# Mutations at a minibinder interface with ATP synthase subunit delta

A surface that mixes exposed hydrocarbon with carboxylates poses a chemical problem: a binder must cover the nonpolar groups without stripping water from charges it cannot pair. The site examined here, on ATP synthase subunit delta from Carnobacteriaceae, was such a surface, and a 71-residue minibinder met it with its first helix. All structures and changes in binding were computed, not measured.

Target sequence: MNLNRTMNDAQIAKVFFQSSLEKDQLAVSFDELMDVRQILQNTPDLPAFFNNRAIEKEDKGKVLQDVTDGFSNLTKELIQEVYQLRLMGDLDSIIDEFEKLYDQHNQTIVAKVTTVVPLSDKQKEQLEEVFAEKIHAKRVIFQETIDPDIIGGVIIETGDQVYDGSIRSNLENIKKKIVFL

Starting binder sequence: SEERKYQLRREIAYQSAIKRIIERMLFYAIKAEVGPGVSDEEIGAEVRRRLAGFLIRHEREYARLVRELLS

Backbone model:
């Protein structure tokens, strides 16, 4: 049995968030998890019900179907996997972690970009789109700074994170997209 | 408004779900406690007795939501 519950909760939430984003259902997934949160708040015995060994697995399965009735297939899969992992007691924490990712995604991120030469408006907009996708943000706005002395041509800073194209990094794909504009 | 109707539909769906969940949880918990010698009808009657107050409140809330949706 995997007993690292804290890591599993955050990892589960991140996987579900990424899957929801890939399937273009992030808002639906958020609404459905908020419904689950409401069920948990109004049925606090639900985790204990699933942990009760005297209750038949088939009967637990019927209640699980009731909880997920009307949800998207992706959310049904999440709740089923959480049940299979015996993590129904962690479901509130998993929802909390998903909500953090959802809230970050809906924010506009202002990032400092440092380049050797000015970006065109088109290059800037396209880089903003690629970087927003990389960091899972809804929108990125670059504040451009020109520094002819940087090696490799581009540095992007978001709060306490730095993405430096002057060192072999995950920014190689972003640099290629700028060049091809 | 369409947003108000959407929220009402979600609330109605929630009320249906929560009733079904609570009833079935209690049903299967009693069933596990009493064993196979007690009929499903007897267990169901006990569930209704234990949930009488909840069922009255739920019916009232459900009817209110449906009426608002249809207005």
């Amino acid at each position: 049995m995997n007993l690292n519950r804290t890591m599993n909760d955050a990892q589960i939430a991140k996987v579900f968030f990424q899957s929801s984003l890939e399937k273009d259902q992030l808002a639906v997934s958020f609404d459905e998890l908020m419904d689950v949160r409401q069920i948990l708040q109004n049925t606090p015995d639900l985790p204990a019900f699933f942990n009760n060994r005297a209750i038949e697995k088939e009967d637990k399965g019927k209640v699980l179907q009731d909880v997920t009735d009307g949800f998207s297939n992706l959310t049904k899969e999440l709740i089923q996997e959480v049940y299979q992992l015996r993590l129904m007691g962690d479901l509130d924490s998993i929802i909390d972690e998903f909500e953090k990712l959802y809230d970050q995604h809906n924010q506009t991120i202002v990032a400092k970009v440092t380049t050797v030469v000015p970006l065109s408006d088109k290059q800037k907009e396209q880089l903003e789109e690629v970087f927003a996708e990389k960091i899972h943000a809804k929108r990125v706005i670059f504040q451009e700074t020109i520094d002819p002395d940087i090696i490799g041509g581009v540095i992007i800073e978001t709060g306490d994170q730095v993405y430096d194209g002057s060192i072999r990094s995950n920014l190689e794909n972003i640099k290629k997209k700028i060049v091809f504009l | 408004s369409e947003e108000r109707k959407y929220q009402l539909r979600r609330e109605i769906a929630y009320q249906s779900a929560i009733k079904r969940i609570i009833e079935r949880m209690l049903f299967y918990a009693i069933k596990a406690e009493v064993g196979p010698g007690v009929s499903d009808e007897e267990i169901g009657a006990e569930v209704r007795r234990r949930l009488a107050g909840f069922l009255i409140r739920h019916e009232r809330e459900y009817a209110r939501l449906v009426r608002e949706l249809l207005s």

In the starting model, binder Arg10 paired with target Asp35, and binder Arg20 and Arg24 with target Asp66. Binder Ile21, Met25 and Tyr28 lay over the largely nonpolar surface around target Ile39, Phe49 and Val63. Each trial mutated the best binder so far, termed the reference, and was compared with it.

## The nonpolar face and the target's Asp66 edge

In trial 1, owing to I21N/K31G, the complex was predicted to weaken greatly, and no reliable binding arrangement emerged. Binder Ile21 had rested against target Ile39, Asp66 and Val67, while Lys31 only grazed target Asp59. An amide is costly to bury, and glycine destabilizes helices, so either mutation could have been responsible.

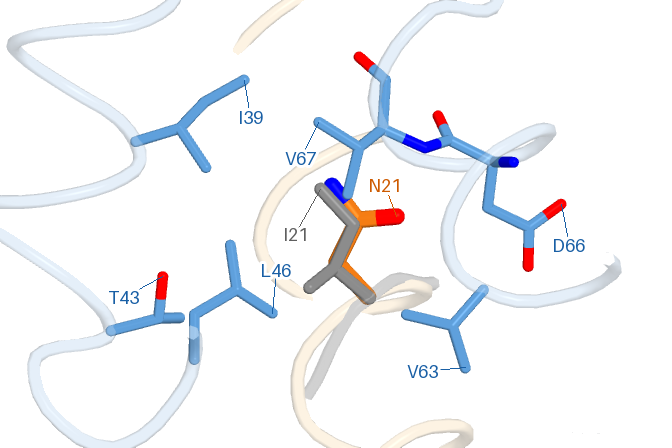
Binder mutation I21N is shown near target Ile39, Asp66 and Val67, with the old side chain gray, the new one orange and target residues blue. Here and below, any dashes link polar atoms that lie close in one sampled model; the discussion ignores those that don't recur across predictions.

Carrying Y14S/Y28N in trial 2, the binder formed a far weaker predicted interaction than the reference, with no dependable placement. Binder Tyr14 had covered target Gln38 and Ile39 and hydrogen-bonded to Asn42, while Tyr28 had spanned target Phe49, Asp59, Lys62 and Val63. Replacing both rings with short polar groups probably removed too much contact surface.

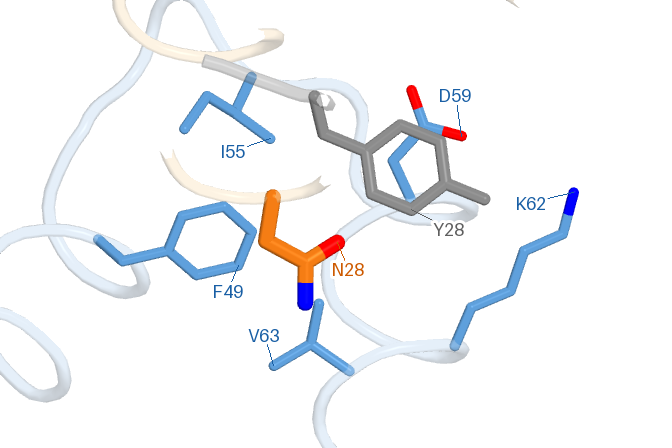
Y28N is shown near target Phe49, Asp59, Lys62 and Val63, with the variant laid onto the earlier design's pose.

For R24Q/M25N, in trial 3, the prediction was severe impairment, and the binder's position became uncertain. Gln24 could not keep the arginine's salt bridge to target Asp66. Asn25 put a polar group where methionine had lain against target Thr43, Asp45, Leu46 and Phe49, probably a poor match for that largely nonpolar patch.

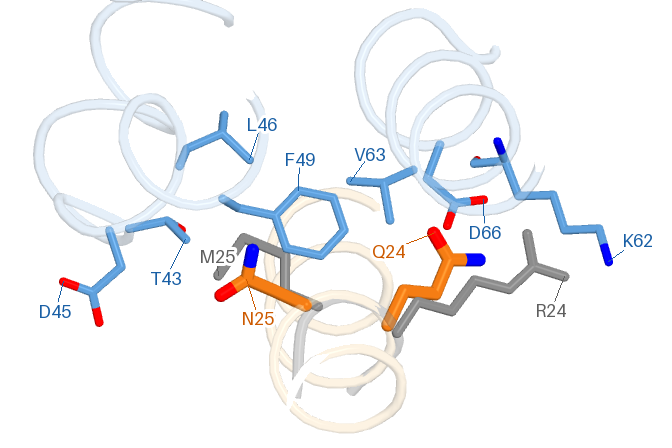
R24Q/M25N is shown near target Leu46, Phe49 and Asp66, with the variant overlaid on the earlier design's pose.

The R20F/K31R mutant of trial 4 looked like a step backward in predicted binding. Binder Phe20 still touched target Asp66 but lacked the arginine's salt bridges to Asp66 and Asp69, while binder Arg31 gained one to target Asp59. A nonpolar ring may have suited the acidic edge poorly, although its effect was not isolated.

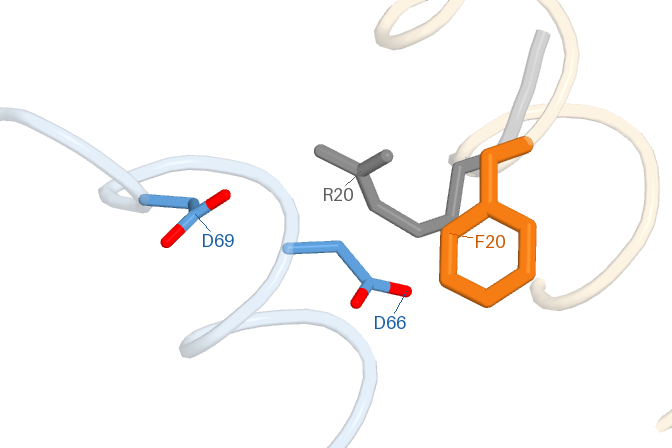
R20F is shown beside target Asp66 and Asp69.

Once I22K/R24H was made in trial 5, the binder was predicted to grip the target more tightly. Binder Ile22 had only brushed target Asn42 and Thr43, whereas Lys22 hydrogen-bonded to the Asn42 backbone and lay against Thr43. His24 replaced a salt bridge to target Asp66 with a hydrogen bond. The added backbone contact may have helped while histidine kept the carboxylate partnered. Both mutations entered the reference.

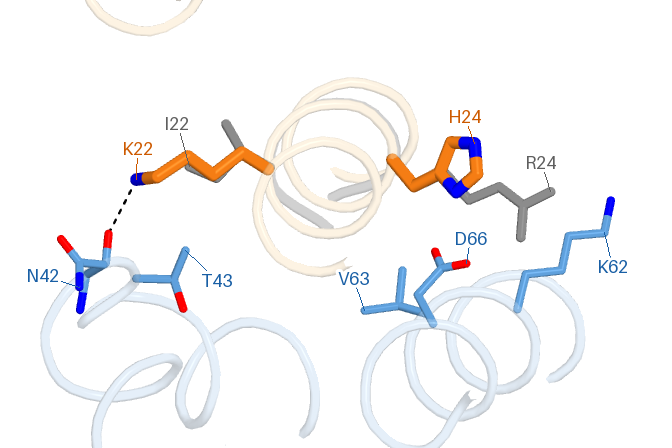
I22K/R24H is shown with target Asn42, Thr43 and Asp66.

## Around target Ile39 and Asn42, and the acidic flanks

Owing to I18L/M25I in trial 6, the modelled complex shifted its contacts but stayed about as strong as before. Binder Leu18 kept target Asn42 and lost Ile39. Ile25 retained target Thr43 and Phe49, exchanging Asp45 and Leu46 for Val63. Both positions remained nonpolar, which may explain the tolerance, and the reference was retained.

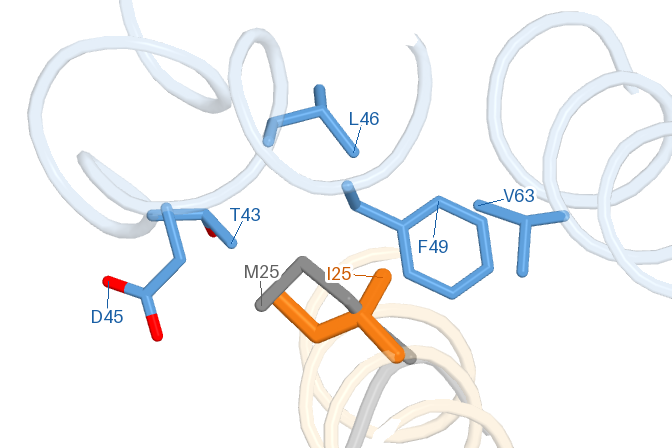
M25I is shown among target Thr43, Asp45, Leu46, Phe49 and Val63.

Carrying I18Y/K22S in trial 7, the binder roughly matched the reference in predicted binding. Ser22 made no lasting target contact, but Tyr18, while losing isoleucine's contact with target Ile39, hydrogen-bonded to the target Asn42 backbone. The tyrosine may thus have taken over the role of Lys22. The reference was unchanged.

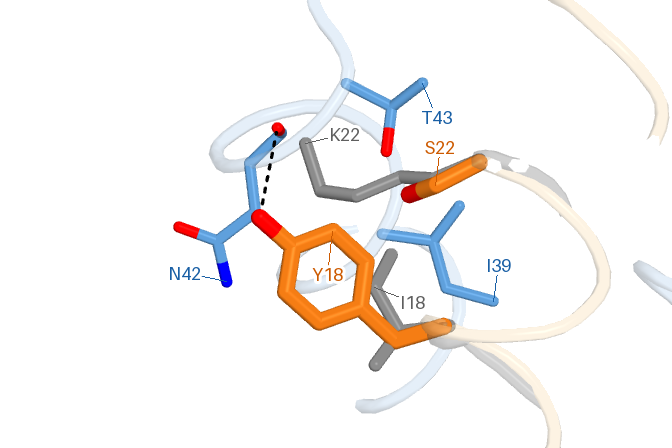
I18Y/K22S is shown near target Ile39, Asn42 and Thr43.

For Y14M/I21A, in trial 8, the prediction was little net change, and neither was kept. Binder Met14 gave up tyrosine's hydrogen bonds but lay along target Asp35, Gln38 and Ile39. Ala21 scarcely reached target Asp66 and Val67, while new contacts elsewhere, including binder Met25 with target Val63, perhaps compensated. A large side chain at position 21 was apparently dispensable in this setting.

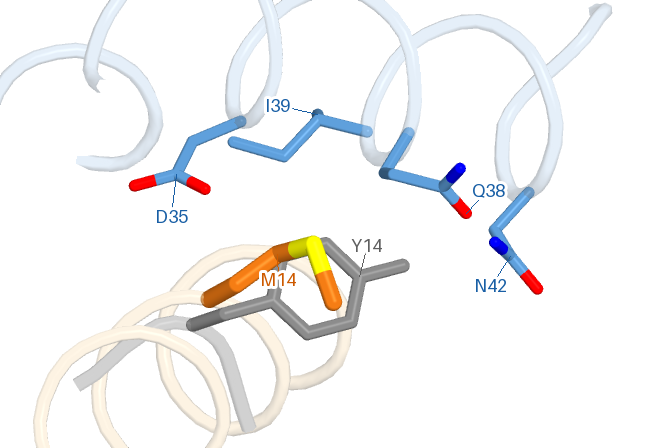
Y14M is shown beside target Asp35, Gln38, Ile39 and Asn42.

The R20E/K31Q mutant of trial 9 looked equivalent to the reference in predicted binding and was not adopted. Binder Glu20 lost the salt bridges to target Asp66 and Asp69 and brought a like charge near Asp66. Gln31, like lysine, only skimmed target Asp59. The contacts did not explain this tolerance, which argued against lost charge alone as the cause in trial 4.

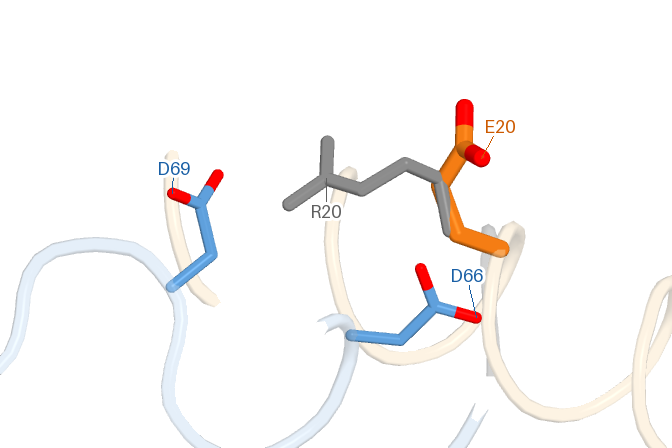
R20E is shown beside target Asp66 and Asp69.

Once Y14R/A29L was made in trial 10, the binder was expected to hold the target more tightly. Binder Arg14 gave up tyrosine's hydrogen bonds and its contact with target Ile39, but stayed against Gln38 and formed a salt bridge with Asp35. Leu29 settled onto target Phe49 and Ile55, which alanine had hardly reached. Binder Arg10 also gained a salt bridge to target Asp31, and binder Lys31 one to target Asp59. Better charge pairing and nonpolar coverage could both have contributed, and both mutations joined the reference.

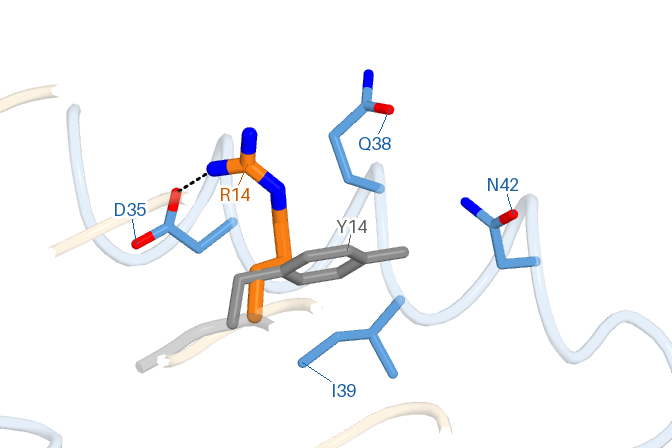
Y14R is shown with target Asp35, Gln38, Ile39 and Asn42.

Owing to A17G/K22R in trial 11, the complex was predicted to weaken. Binder Gly17 lost alanine's light contact with target Ile39 and Asp66. Arg22 remained against target Thr43 but lost the hydrogen bond to the Asn42 backbone. Unlike in trial 7, no replacement bond appeared, and glycine may also have loosened the helix.

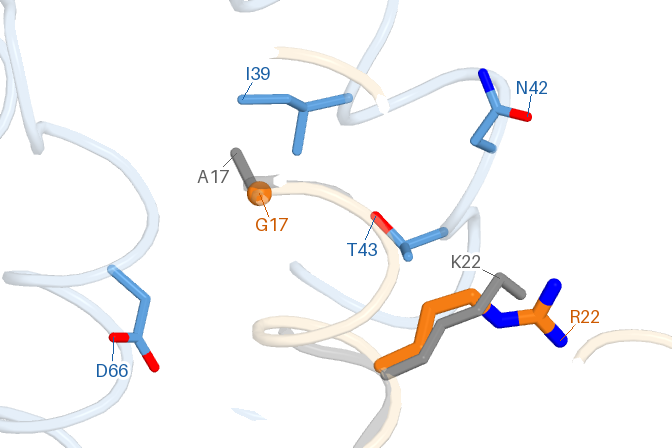
A17G/K22R is shown near target Ile39, Asn42, Thr43 and Asp66.

## The Asp31 and Phe49 regions of the target and the surface between

Carrying R10M/I18Y in trial 12, the binder formed a weaker predicted interaction than the reference. Met10 lost arginine's hydrogen bond to the target Asp31 backbone and its salt bridges to Asp31 and Asp35. Binder Tyr6 and Arg14 lost contacts nearby. Tyr18 kept target Ile39 and Asn42 and added a hydrogen bond to Gln38. Since I18Y had been tolerated in trial 7, R10M was the likelier cause.

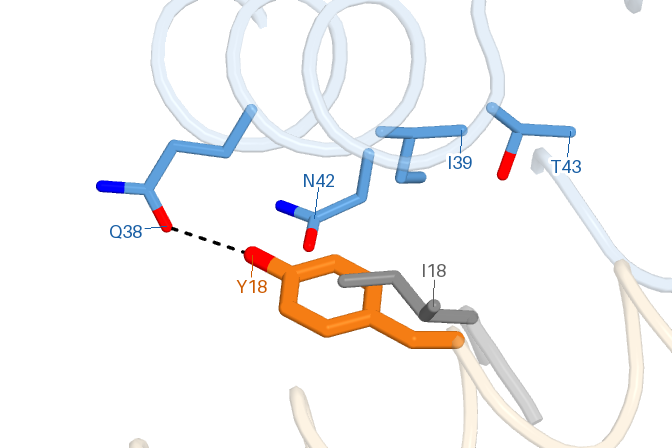
I18Y is shown with target Gln38, Ile39, Asn42 and Thr43.

For Y28R/L29M, in trial 13, the prediction was impairment. Binder Arg28 kept target Phe49 and formed a salt bridge with Asp59, but lost Val63 and placed its charge near Lys62, while binder Lys31 lost its own bridge to Asp59. Met29 kept target Phe49 but not Ile55. The new ion pair seemed merely to replace an old one, at the cost of nonpolar contact.

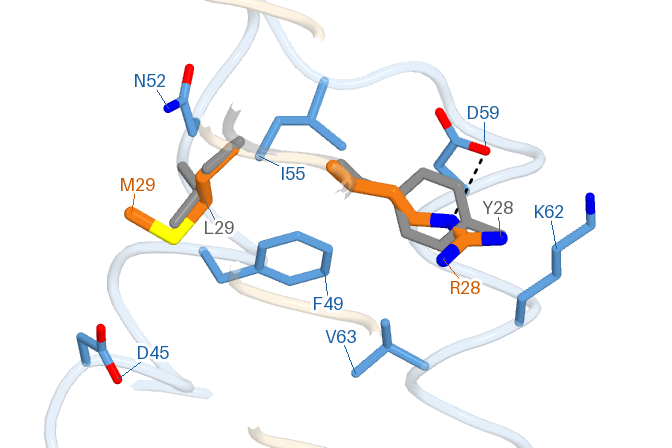
Y28R/L29M is shown near target Phe49, Ile55, Asp59, Lys62 and Val63.

The A17V/K31G mutant of trial 14 looked like a large step backward in predicted binding, with no trustworthy placement. Valine added a branched side chain where alanine had sat close to target Ile39 and Asp66, and glycine could not retain lysine's salt bridge to target Asp59. K31G had also featured in trial 1, whereas glutamine was tolerated in trial 9, suggesting a cost to the helix rather than simply lost charge. Glycine was never tested alone.

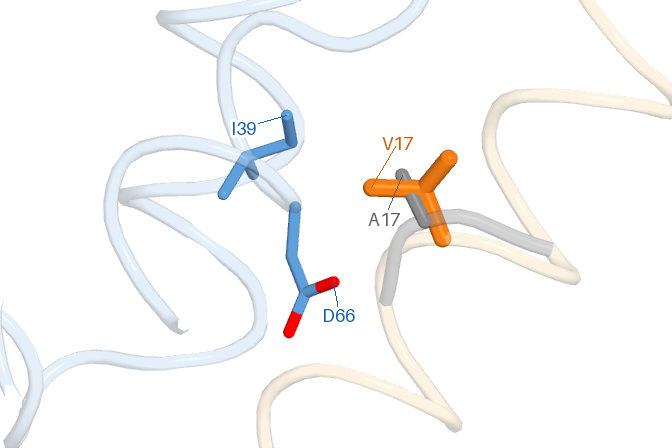
A17V is shown beside target Ile39 and Asp66.

Once E23L/L29R was made in trial 15, the binder was predicted to grip about as tightly as the reference, which was retained. Neither residue at binder position 23 made sustained target contact. Arg29 kept target Phe49 and traded Ile55 for a salt bridge to Asp45, while binder Ala32 picked up Ile55. These exchanges may have balanced out.

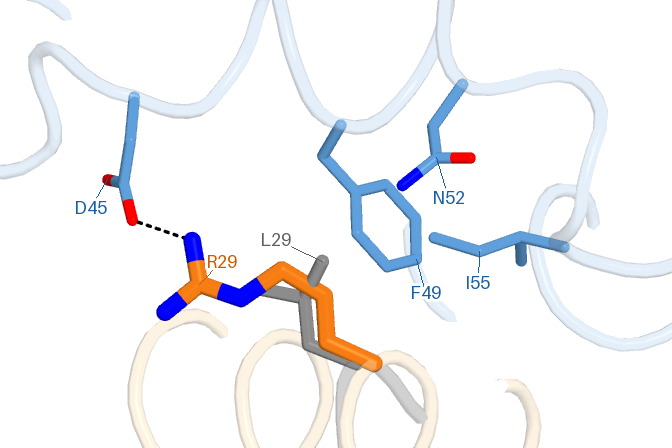
L29R is shown near target Asp45, Phe49, Asn52 and Ile55.

Owing to R10K/R20H in trial 16, the modelled complex weakened. Binder Lys10 only grazed target Asp31, losing the backbone hydrogen bond and the salt bridges to Asp31 and Asp35. His20 exchanged a salt bridge to target Asp66 for a hydrogen bond. Together with trial 12, this suggested that position 10 depended on arginine's reach and branched hydrogen-bonding group, beyond its charge.

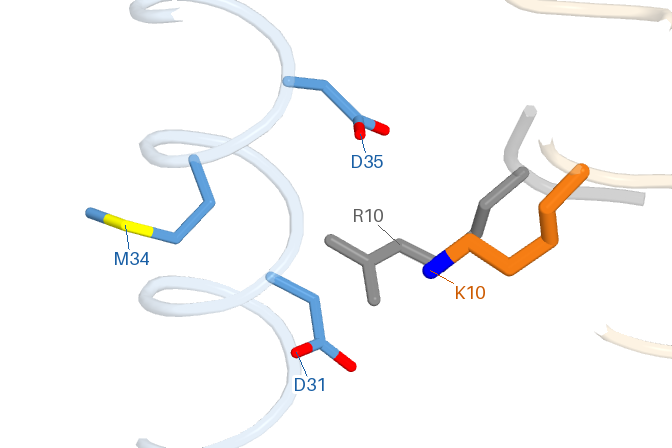
R10K is shown with target Asp31, Met34 and Asp35.

Carrying I21T/M25L in trial 17, the binder was predicted to interact more weakly than the reference. Thr21 touched target Ile39 instead of Thr43, Asp66 and Val67, while Leu25 kept methionine's contacts with target Asp45, Leu46 and Phe49. Binder Leu29 lost target Ile55, and binder Lys31 its bridge to target Asp59. As alanine had been tolerated at position 21, polarity was a more plausible liability than size, although M25L could not be excluded.

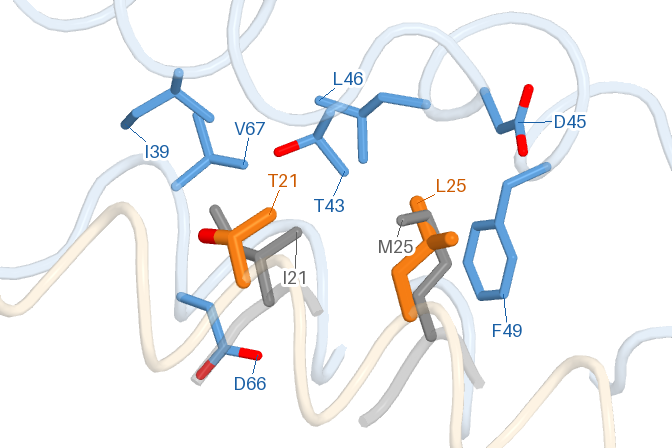
I21T/M25L is shown near target Ile39, Thr43, Leu46, Phe49, Asp66 and Val67.

## The whole interface

The best design overall came from trial 10 and carried Y14R/I22K/R24H/A29L. It was predicted to bind far better than the starting design, with a confidently modelled interface.

Final binder sequence: SEERKYQLRREIARQSAIKRIKEHMLFYLIKAEVGPGVSDEEIGAEVRRRLAGFLIRHEREYARLVRELLS

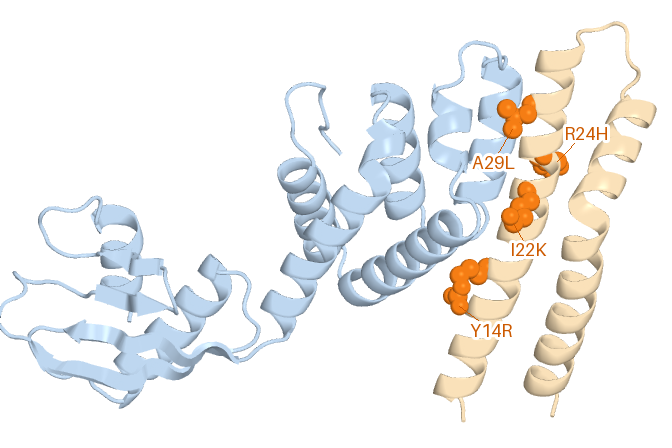
The whole final complex is shown with the target pale blue, the binder pale orange and side chains that differ from the start as orange spheres.

The predictions favored a helix with a nonpolar center and polar partners on its flanks. At target Asp31 and Asp35, they favored arginine at binder position 10, supported by Arg14. In the center, they favored nonpolar residues at binder positions 21 and 25 and tyrosine at 28, together covering target Leu46, Phe49, Val63 and Val67. Leu29 extended that coverage to target Ile55, although arginine reaching target Asp45 appeared comparable. Along the edges, the favored design offered a hydrogen-bond donor to the target Asn42 backbone from Lys22 and to target Asp66 from His24. Binder positions 18, 20 and 23 each accepted some change.

The predictions disfavored variants with small polar residues at binder positions 21, 25 or 28, arginine at 28 near target Lys62, methionine or lysine at 10, valine at 17, or glycine within the binding helix. Because mutations were always tested in pairs, these preferences for individual positions remained inferences.